Designing a minibinder against BirA

The target is the bifunctional ligase/repressor BirA from Planctomycetia, possibly a single domain of it: MTHYERAIEIQQRLDVVLGLVAAGQLSTPQIADELGVSTATVSRCIEALRKQGHHIKAEKLDGQWCYRLLERMTNRSTKLTKAGKP

The starting design is a 66-residue minibinder: SRAELIRRLERFLRELDRRVARAEREAKGGPELERSEDLILLDVLGKFSPPMAHAFTAYIERHRRQ

Co-folded model of the target and the binder:
């Protein structure tokens, strides 16, 4: 496999990880289990997504860490009926 | 513009090729190369905005068909 084919696969993985983060309430181990990859791989994907400009916040809920996407509507964004408040 | 986008993509492709070639010389192949390649690719892709990252992969796919 060429490094160009690998770049496409890695961006596809980043897109899947972003979707899981956007759904909310998942931790690094939970995302890793969902994708069948290591937690280290997920952490590198999160870091790359942050570098790309996605605002991904780690929050602790009920003693468990989870990720949340703060800044953006994705292509299939949720409705932002409340977002107009100054 | 479109011409500026293409020039940026070509610069990144040359940088990617240069960095991967260096890793290949240092790793002598095998699993060490795959790990280094993934880290290089994540670094390069991380420098793009999301639309640019998708434009980069689409450009690679088109370029590869030859």
């Amino acid at each position: 496999m060429t490094h160009y084919e690998r770049a496409i696969e890695i961006q596809q993985r980043l897109d899947v990880v972003l979707g899981l983060v956007a759904a909310g309430q998942l931790s690094t181990p939970q995302i890793a289990d969902e994708l069948g990859v290591s937690t280290a791989t997920v952490s590198r994907c999160i870091e790359a997504l942050r570098k790309q400009g996605h605002h991904i916040k780690a929050e602790k809920l009920d003693g468990q860490w989870c990720y949340r996407l703060l800044e953006r509507m994705t292509n299939r964004s949720t409705k932002l009926t409340k977002a107009g408040k100054p | 513009s479109r011409a500026e986008l293409i020039r940026r993509l070509e610069r990144f492709l040359r940088e990617l090729d240069r960095r991967v070639a260096r890793a290949e010389r240092e790793a002598k192949g095998g699993p060490e190369l795959e790990r280094s390649e993934d880290l290089i690719l994540l670094d390069v892709l991380g420098k793009f905005s999301p639309p640019m990252a998708h434009a980069f992969t689409a450009y690679i796919e088109r370029h590869r068909r030859q």

The site is mostly helical. One target helix presents H3, Y4, A7, I8 and I10 among the polar E5, R6, Q11 and D15, while target R44, K51, Q52 and H54 form another part of the surface. All three binder helices touch the site.

Every structure and outcome here is computed, and none is measured in an experiment. Each variant is made from the reference, the best design so far, and compared with it. Edited positions always belong to the binder.

1. Q: What does L to I at position 41 do? A: It is predicted to strengthen binding. Both side chains sit in helix 2 against target R6, A7 and I10. Isoleucine branches closer to the backbone and may fit that patch better, even though binder E37 loses target H3 and binder H54 loses packing against target Q11 and D15. I41 enters the reference.

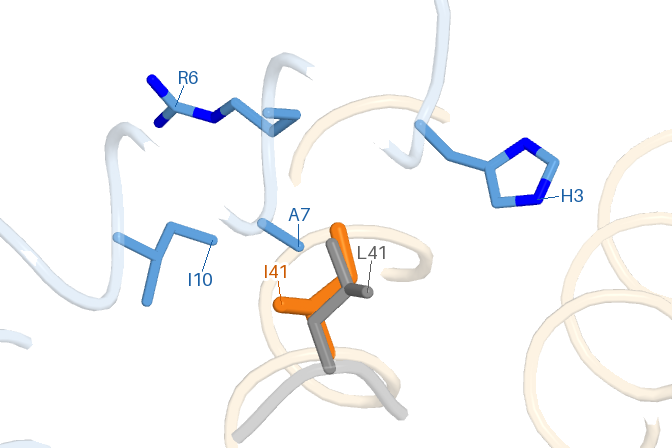
L to I at position 41, with the old side chain gray, the new one orange, and target H3, R6, A7 and I10 blue. Each close-up shows one of several predicted models, with close polar atoms joined by dashes; the text counts only contacts that most of the models share.

2. Q: What follows from L to F at position 16 with S to Q at position 49? A: Predicted affinity decreases sharply. L16 in helix 1 rests against target H3 and Y4, whereas phenylalanine finds no lasting contact. Loop position 49 only grazes target Q52 either way. The lost leucine packing is the likelier cause, though the edits are not separated. Neither is kept.

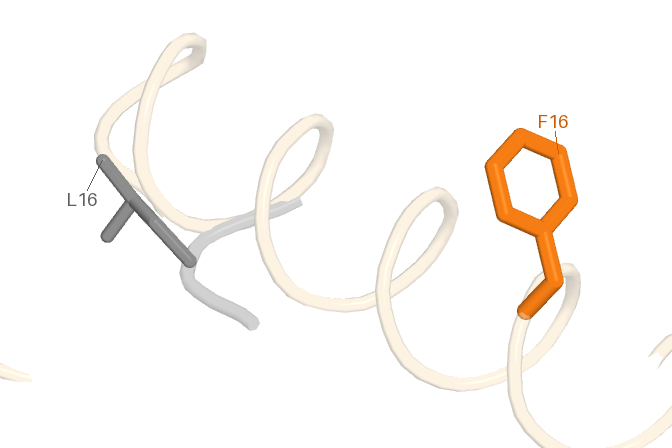
L to F at position 16, with the old binder overlaid on the new pose.

3. Q: How does I to L at position 41 fare alongside I to V at position 60? A: The pair is predicted to weaken binding and is dropped. Position 41 keeps its partners, and position 60 in helix 3 still meets target Y4 and I8. Since variant 1 favors isoleucine at 41, reversing that edit plausibly explains the loss.

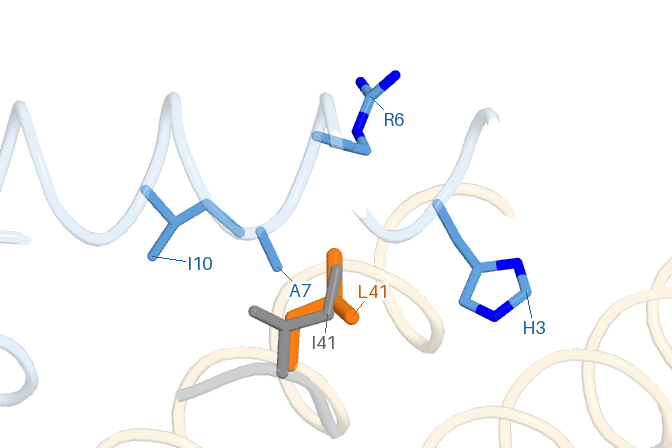
I to L at position 41, beside target H3, R6, A7 and I10.

4. Q: What about R to E at position 35 with P to Q at position 50? A: Predicted affinity decreases, so the reference stands. P50 in helix 3 lies against target Q52 and H54. Glutamine retains packing with that histidine and adds a hydrogen bond to it, but gives up Q52. Position 35 in helix 2 has no stable target partner with either charge, and the contacts do not settle which edit is responsible.

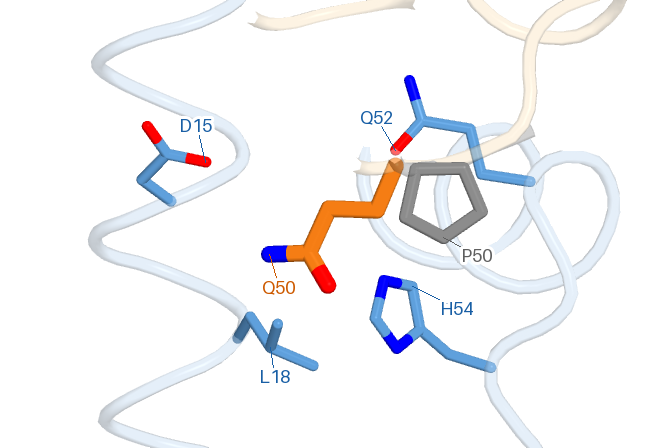
P to Q at position 50, with target D15, L18, Q52 and H54.

5. Q: What comes of L to W at position 39 with R to N at position 64? A: Binding is predicted to weaken greatly, and the variant cannot be placed reliably on the target. In the reference, L39 in helix 2 leans on target R44, and R64 in helix 3 brushes target E5. Tryptophan may be too bulky, or the lost positive charge may matter. Both edits are discarded.

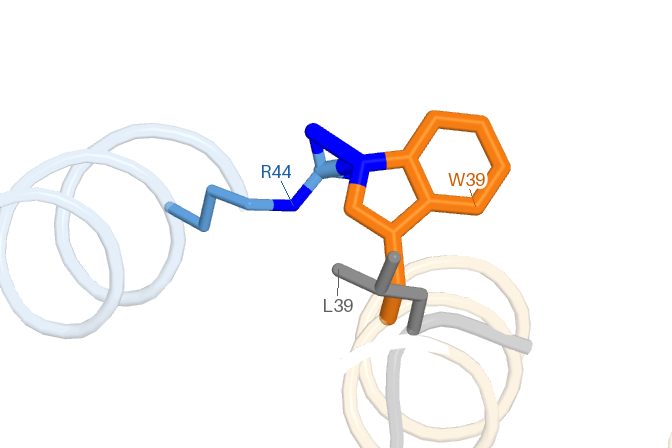
L to W at position 39, near target R44.

6. Q: What is the effect of L to E at position 13 with L to P at position 16? A: Predicted affinity falls, and neither edit is kept. These helix 1 leucines together cover target H3 and Y4, and their replacements hold neither. Binder D17 loses its hydrogen bonds to both, and the pose shifts, bringing binder G30 to target R6 and binder P31 to target R13 and V37. A charge in a packing position and a helix-breaking proline could each dislodge helix 1.

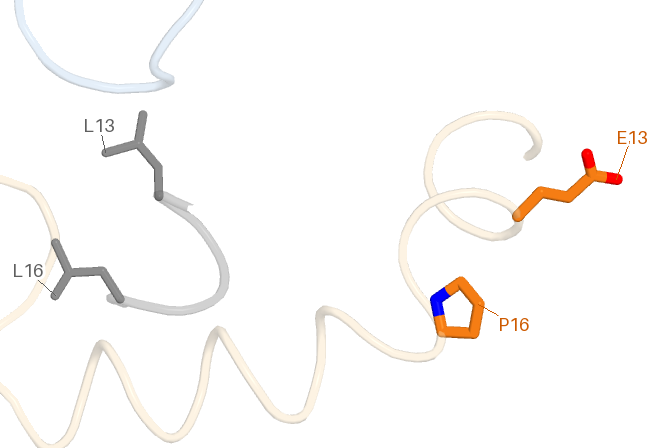
L to E at position 13 and L to P at position 16, with the old binder overlaid on the new pose.

7. Q: How does L to R at position 16 fare alone? A: It is predicted to weaken binding severely. The leucine packed against target H3 and Y4 is gone, and no dependable pose emerges. This isolated edit suggests that position 16 needs a nonpolar side chain, and variants 2 and 6 are consistent with a preference for leucine in particular. L16 stays.

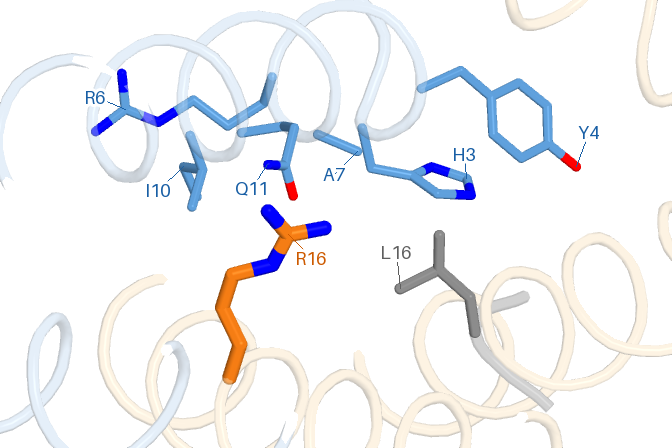
L to R at position 16, overlaid on the reference pose near target H3, Y4, R6 and A7.

8. Q: What happens with E to T at position 37 and I to V at position 60? A: Predicted affinity increases, and both edits are carried forward. T37 in helix 2 lightly touches target H3, where glutamate has no persistent contact, and V60 preserves the packing on target Y4 and I8. Binder L42 trades target I10 for A48, and binder G46 gains a backbone hydrogen bond with target Q52. The gain may reflect this reseating, but neither edit can be credited alone.

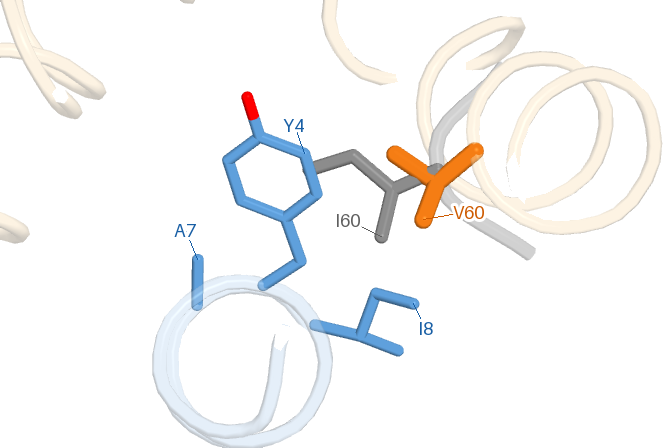
I to V at position 60, beside target Y4, A7 and I8.

9. Q: What does L to F at position 45 do? A: Predicted affinity drops steeply. L45 in helix 2 nestles against target I10, Q11 and L14, with a backbone hydrogen bond to target Q52. Phenylalanine keeps these and reaches target A7, but the bond from binder G46 to target Q52 disappears, binder A53 leaves target Q11, and binder L42 swaps target A48 for I10. The larger ring seems to displace its neighbors, so L45 stays.

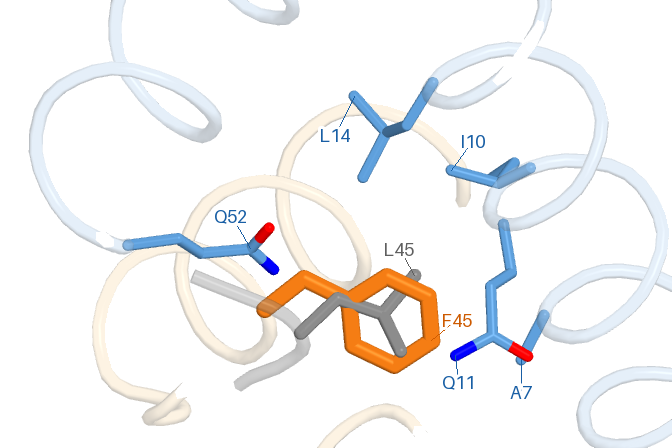
L to F at position 45, among target A7, I10, Q11, L14 and Q52.

10. Q: What results from F to Y at position 48? A: Binding is predicted to weaken greatly, and the edit is dropped. This loop residue only skims target Q52, with or without the added hydroxyl. Binder L42 moves from target A48 to I10 and C45, but the contacts do not explain so large a loss.

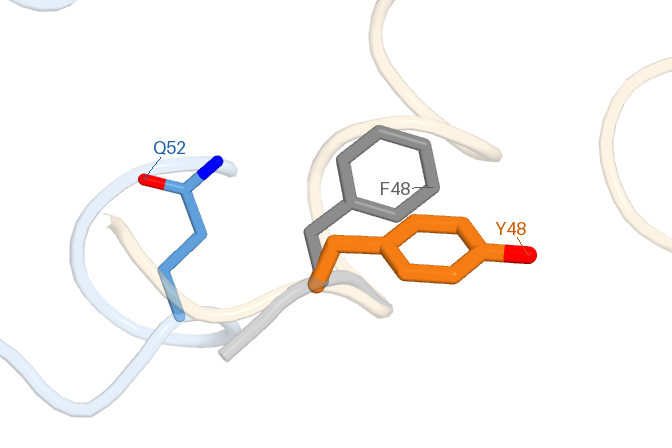
F to Y at position 48, near target Q52.

11. Q: What about L to R at position 45 with R to V at position 64? A: Predicted affinity decreases greatly, leaving no trustworthy pose. One edit puts a charge where leucine meets target I10, Q11 and L14, a largely nonpolar patch. The other removes the salt bridge that R64 makes with target E5 in the current reference. Either could be costly, and neither is kept.

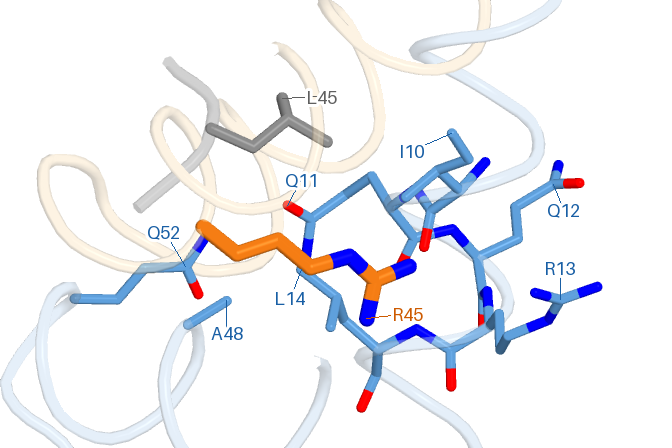
L to R at position 45, overlaid on the reference pose near target I10, Q11, L14 and Q52.

12. Q: How does G to S at position 29 fare with R to L at position 65? A: The pair is predicted to strengthen binding and joins the reference. Both positions lie in loops and lack consistent target contact before and after. The only contact change is that binder A53 leaves target Q11, so the gain has no evident explanation at the interface.

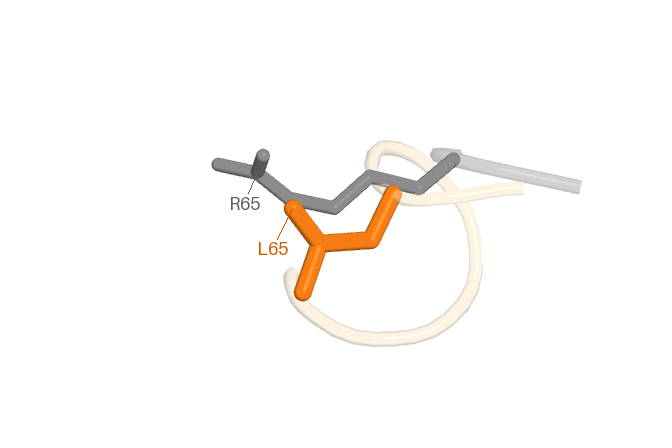
R to L at position 65, with no target residue close enough to be drawn.

13. Q: What follows from F to M at position 48 with R to H at position 64? A: Predicted affinity increases, and both edits are adopted. Methionine, like phenylalanine, just grazes target Q52. R64 now only brushes target M1, whereas histidine settles against target Y4. Packing between these ring-bearing residues is a plausible source of the gain, although M48 may contribute.

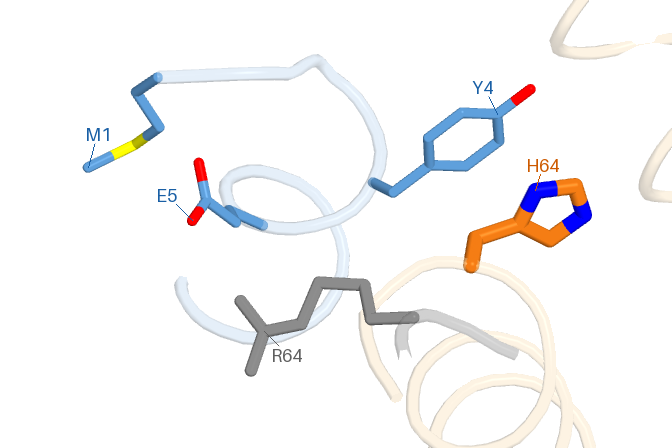
R to H at position 64, with target M1, Y4 and E5.

14. Q: What comes of L to F at position 42 with V to L at position 60? A: Predicted affinity is about unchanged, so the reference stands. In helix 2, F42 adds target L14 and C45 to leucine's partners, I10 and R44. L60 reaches target I8 as well as Y4. Both positions appear to have room for these larger nonpolar groups, but the extra contact brings no net benefit.

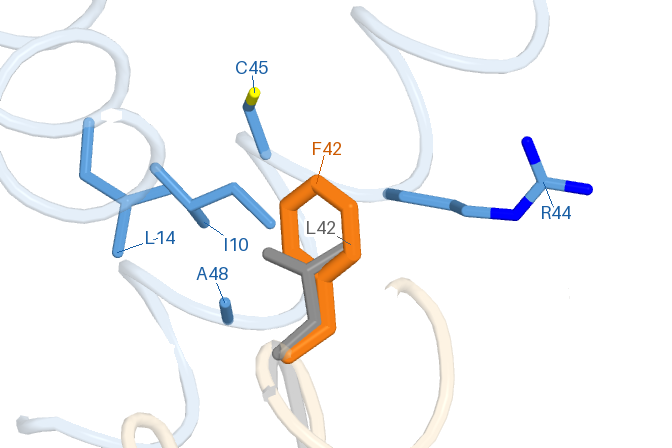
L to F at position 42, among target I10, L14, R44, C45 and A48.

15. Q: What is the effect of A to L at position 53? A: It is predicted to weaken binding. Alanine in helix 3 scarcely reaches target Q11 and Q52, while leucine presses on both. Although binder L16, L42 and F56 gain contacts, binder P50 loses target Q52 and H54, and binder H54 loses packing with target Q11. Leucine may wedge this end of the helix away, and A53 stays.

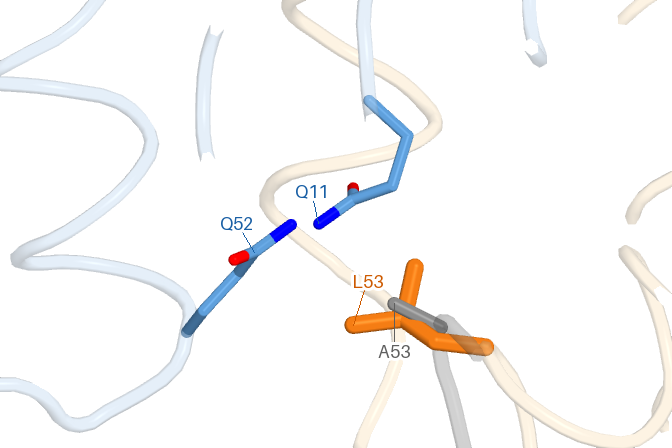
A to L at position 53, beside target Q11 and Q52.

16. Q: What happens with T to I at position 37 and P to G at position 50? A: Predicted binding stays much the same, and neither edit is adopted. Position 37 remains in light contact with target H3. Glycine gives up proline's packing on target Q52 and H54 but forms a backbone hydrogen bond with Q52, while binder L45 loses target I10. These changes may roughly cancel.

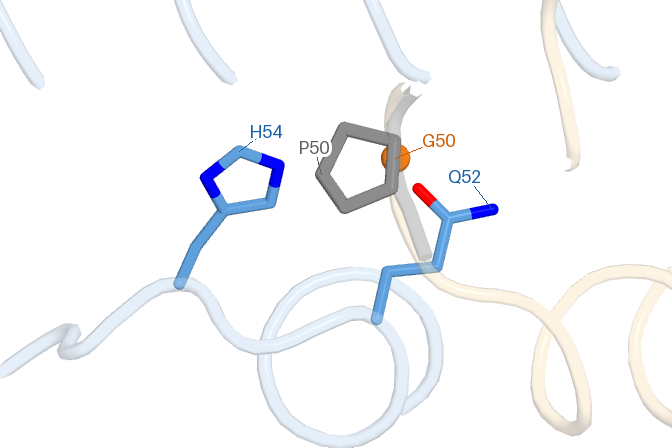
P to G at position 50, near target Q52 and H54.

17. Q: How does L to A at position 16 fare with L to K at position 42? A: Predicted affinity falls sharply, and both edits are discarded. Alanine hardly reaches target H3, against which leucine rests. Lysine still meets target I10 and R44 but brings its positive charge close to that arginine, and binder I41 shifts from target R6 to H3. Lost packing and repulsion may both contribute.

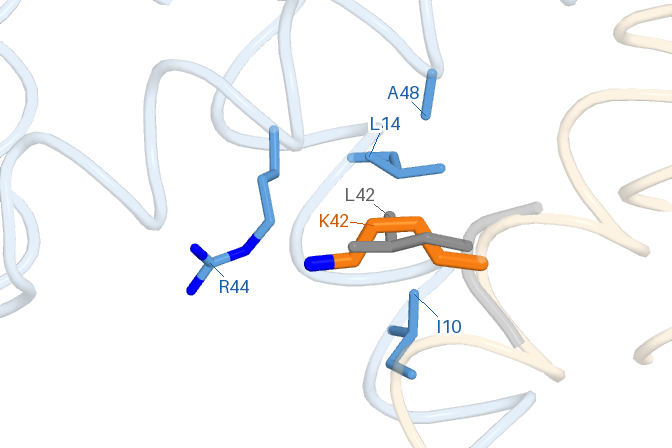
L to K at position 42, with target I10, L14, R44 and A48.

The best design overall is variant 13, which is predicted to bind far more strongly than the start: SRAELIRRLERFLRELDRRVARAEREAKSGPELERSTDLIILDVLGKMSPPMAHAFTAYVERHHLQ

It carries S29, T37, I41, M48, V60, H64 and L65, and its interface is modelled with confidence. In this complex, binder L65 also lies against target Y4 and E5.

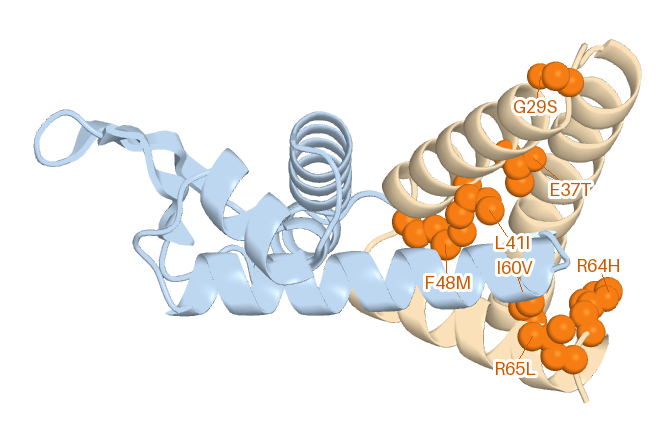
The final complex, with the target pale blue, the binder pale orange, and side chains that differ from the start as orange spheres.

The predictions favor a binder that covers the target's first helix with well-fitted, mostly nonpolar side chains. Binder L13, L16, V20, V60, H64 and L65 surround target H3 and Y4, while binder I41, L42 and L45 gather around target I10. Single edits give the clearest preferences: isoleucine over leucine at 41, leucine over arginine at 16, leucine over phenylalanine at 45, and alanine over leucine at 53. Polar contacts complete the modelled interface, although no variant edits them. Binder D17 hydrogen-bonds to target H3 and Y4, binder D38 forms a salt bridge with target R6, and binder H54 hydrogen-bonds to target D15.

The predictions disfavor extra bulk at 45 and 53, and tyrosine at 48. Mostly through paired edits, they also argue against charges at the packing positions 13, 16, 42 and 45, including a positive one beside target R44. Larger nonpolar residues at 42 and 60 are tolerated together, but added contact alone is a poor guide to predicted affinity.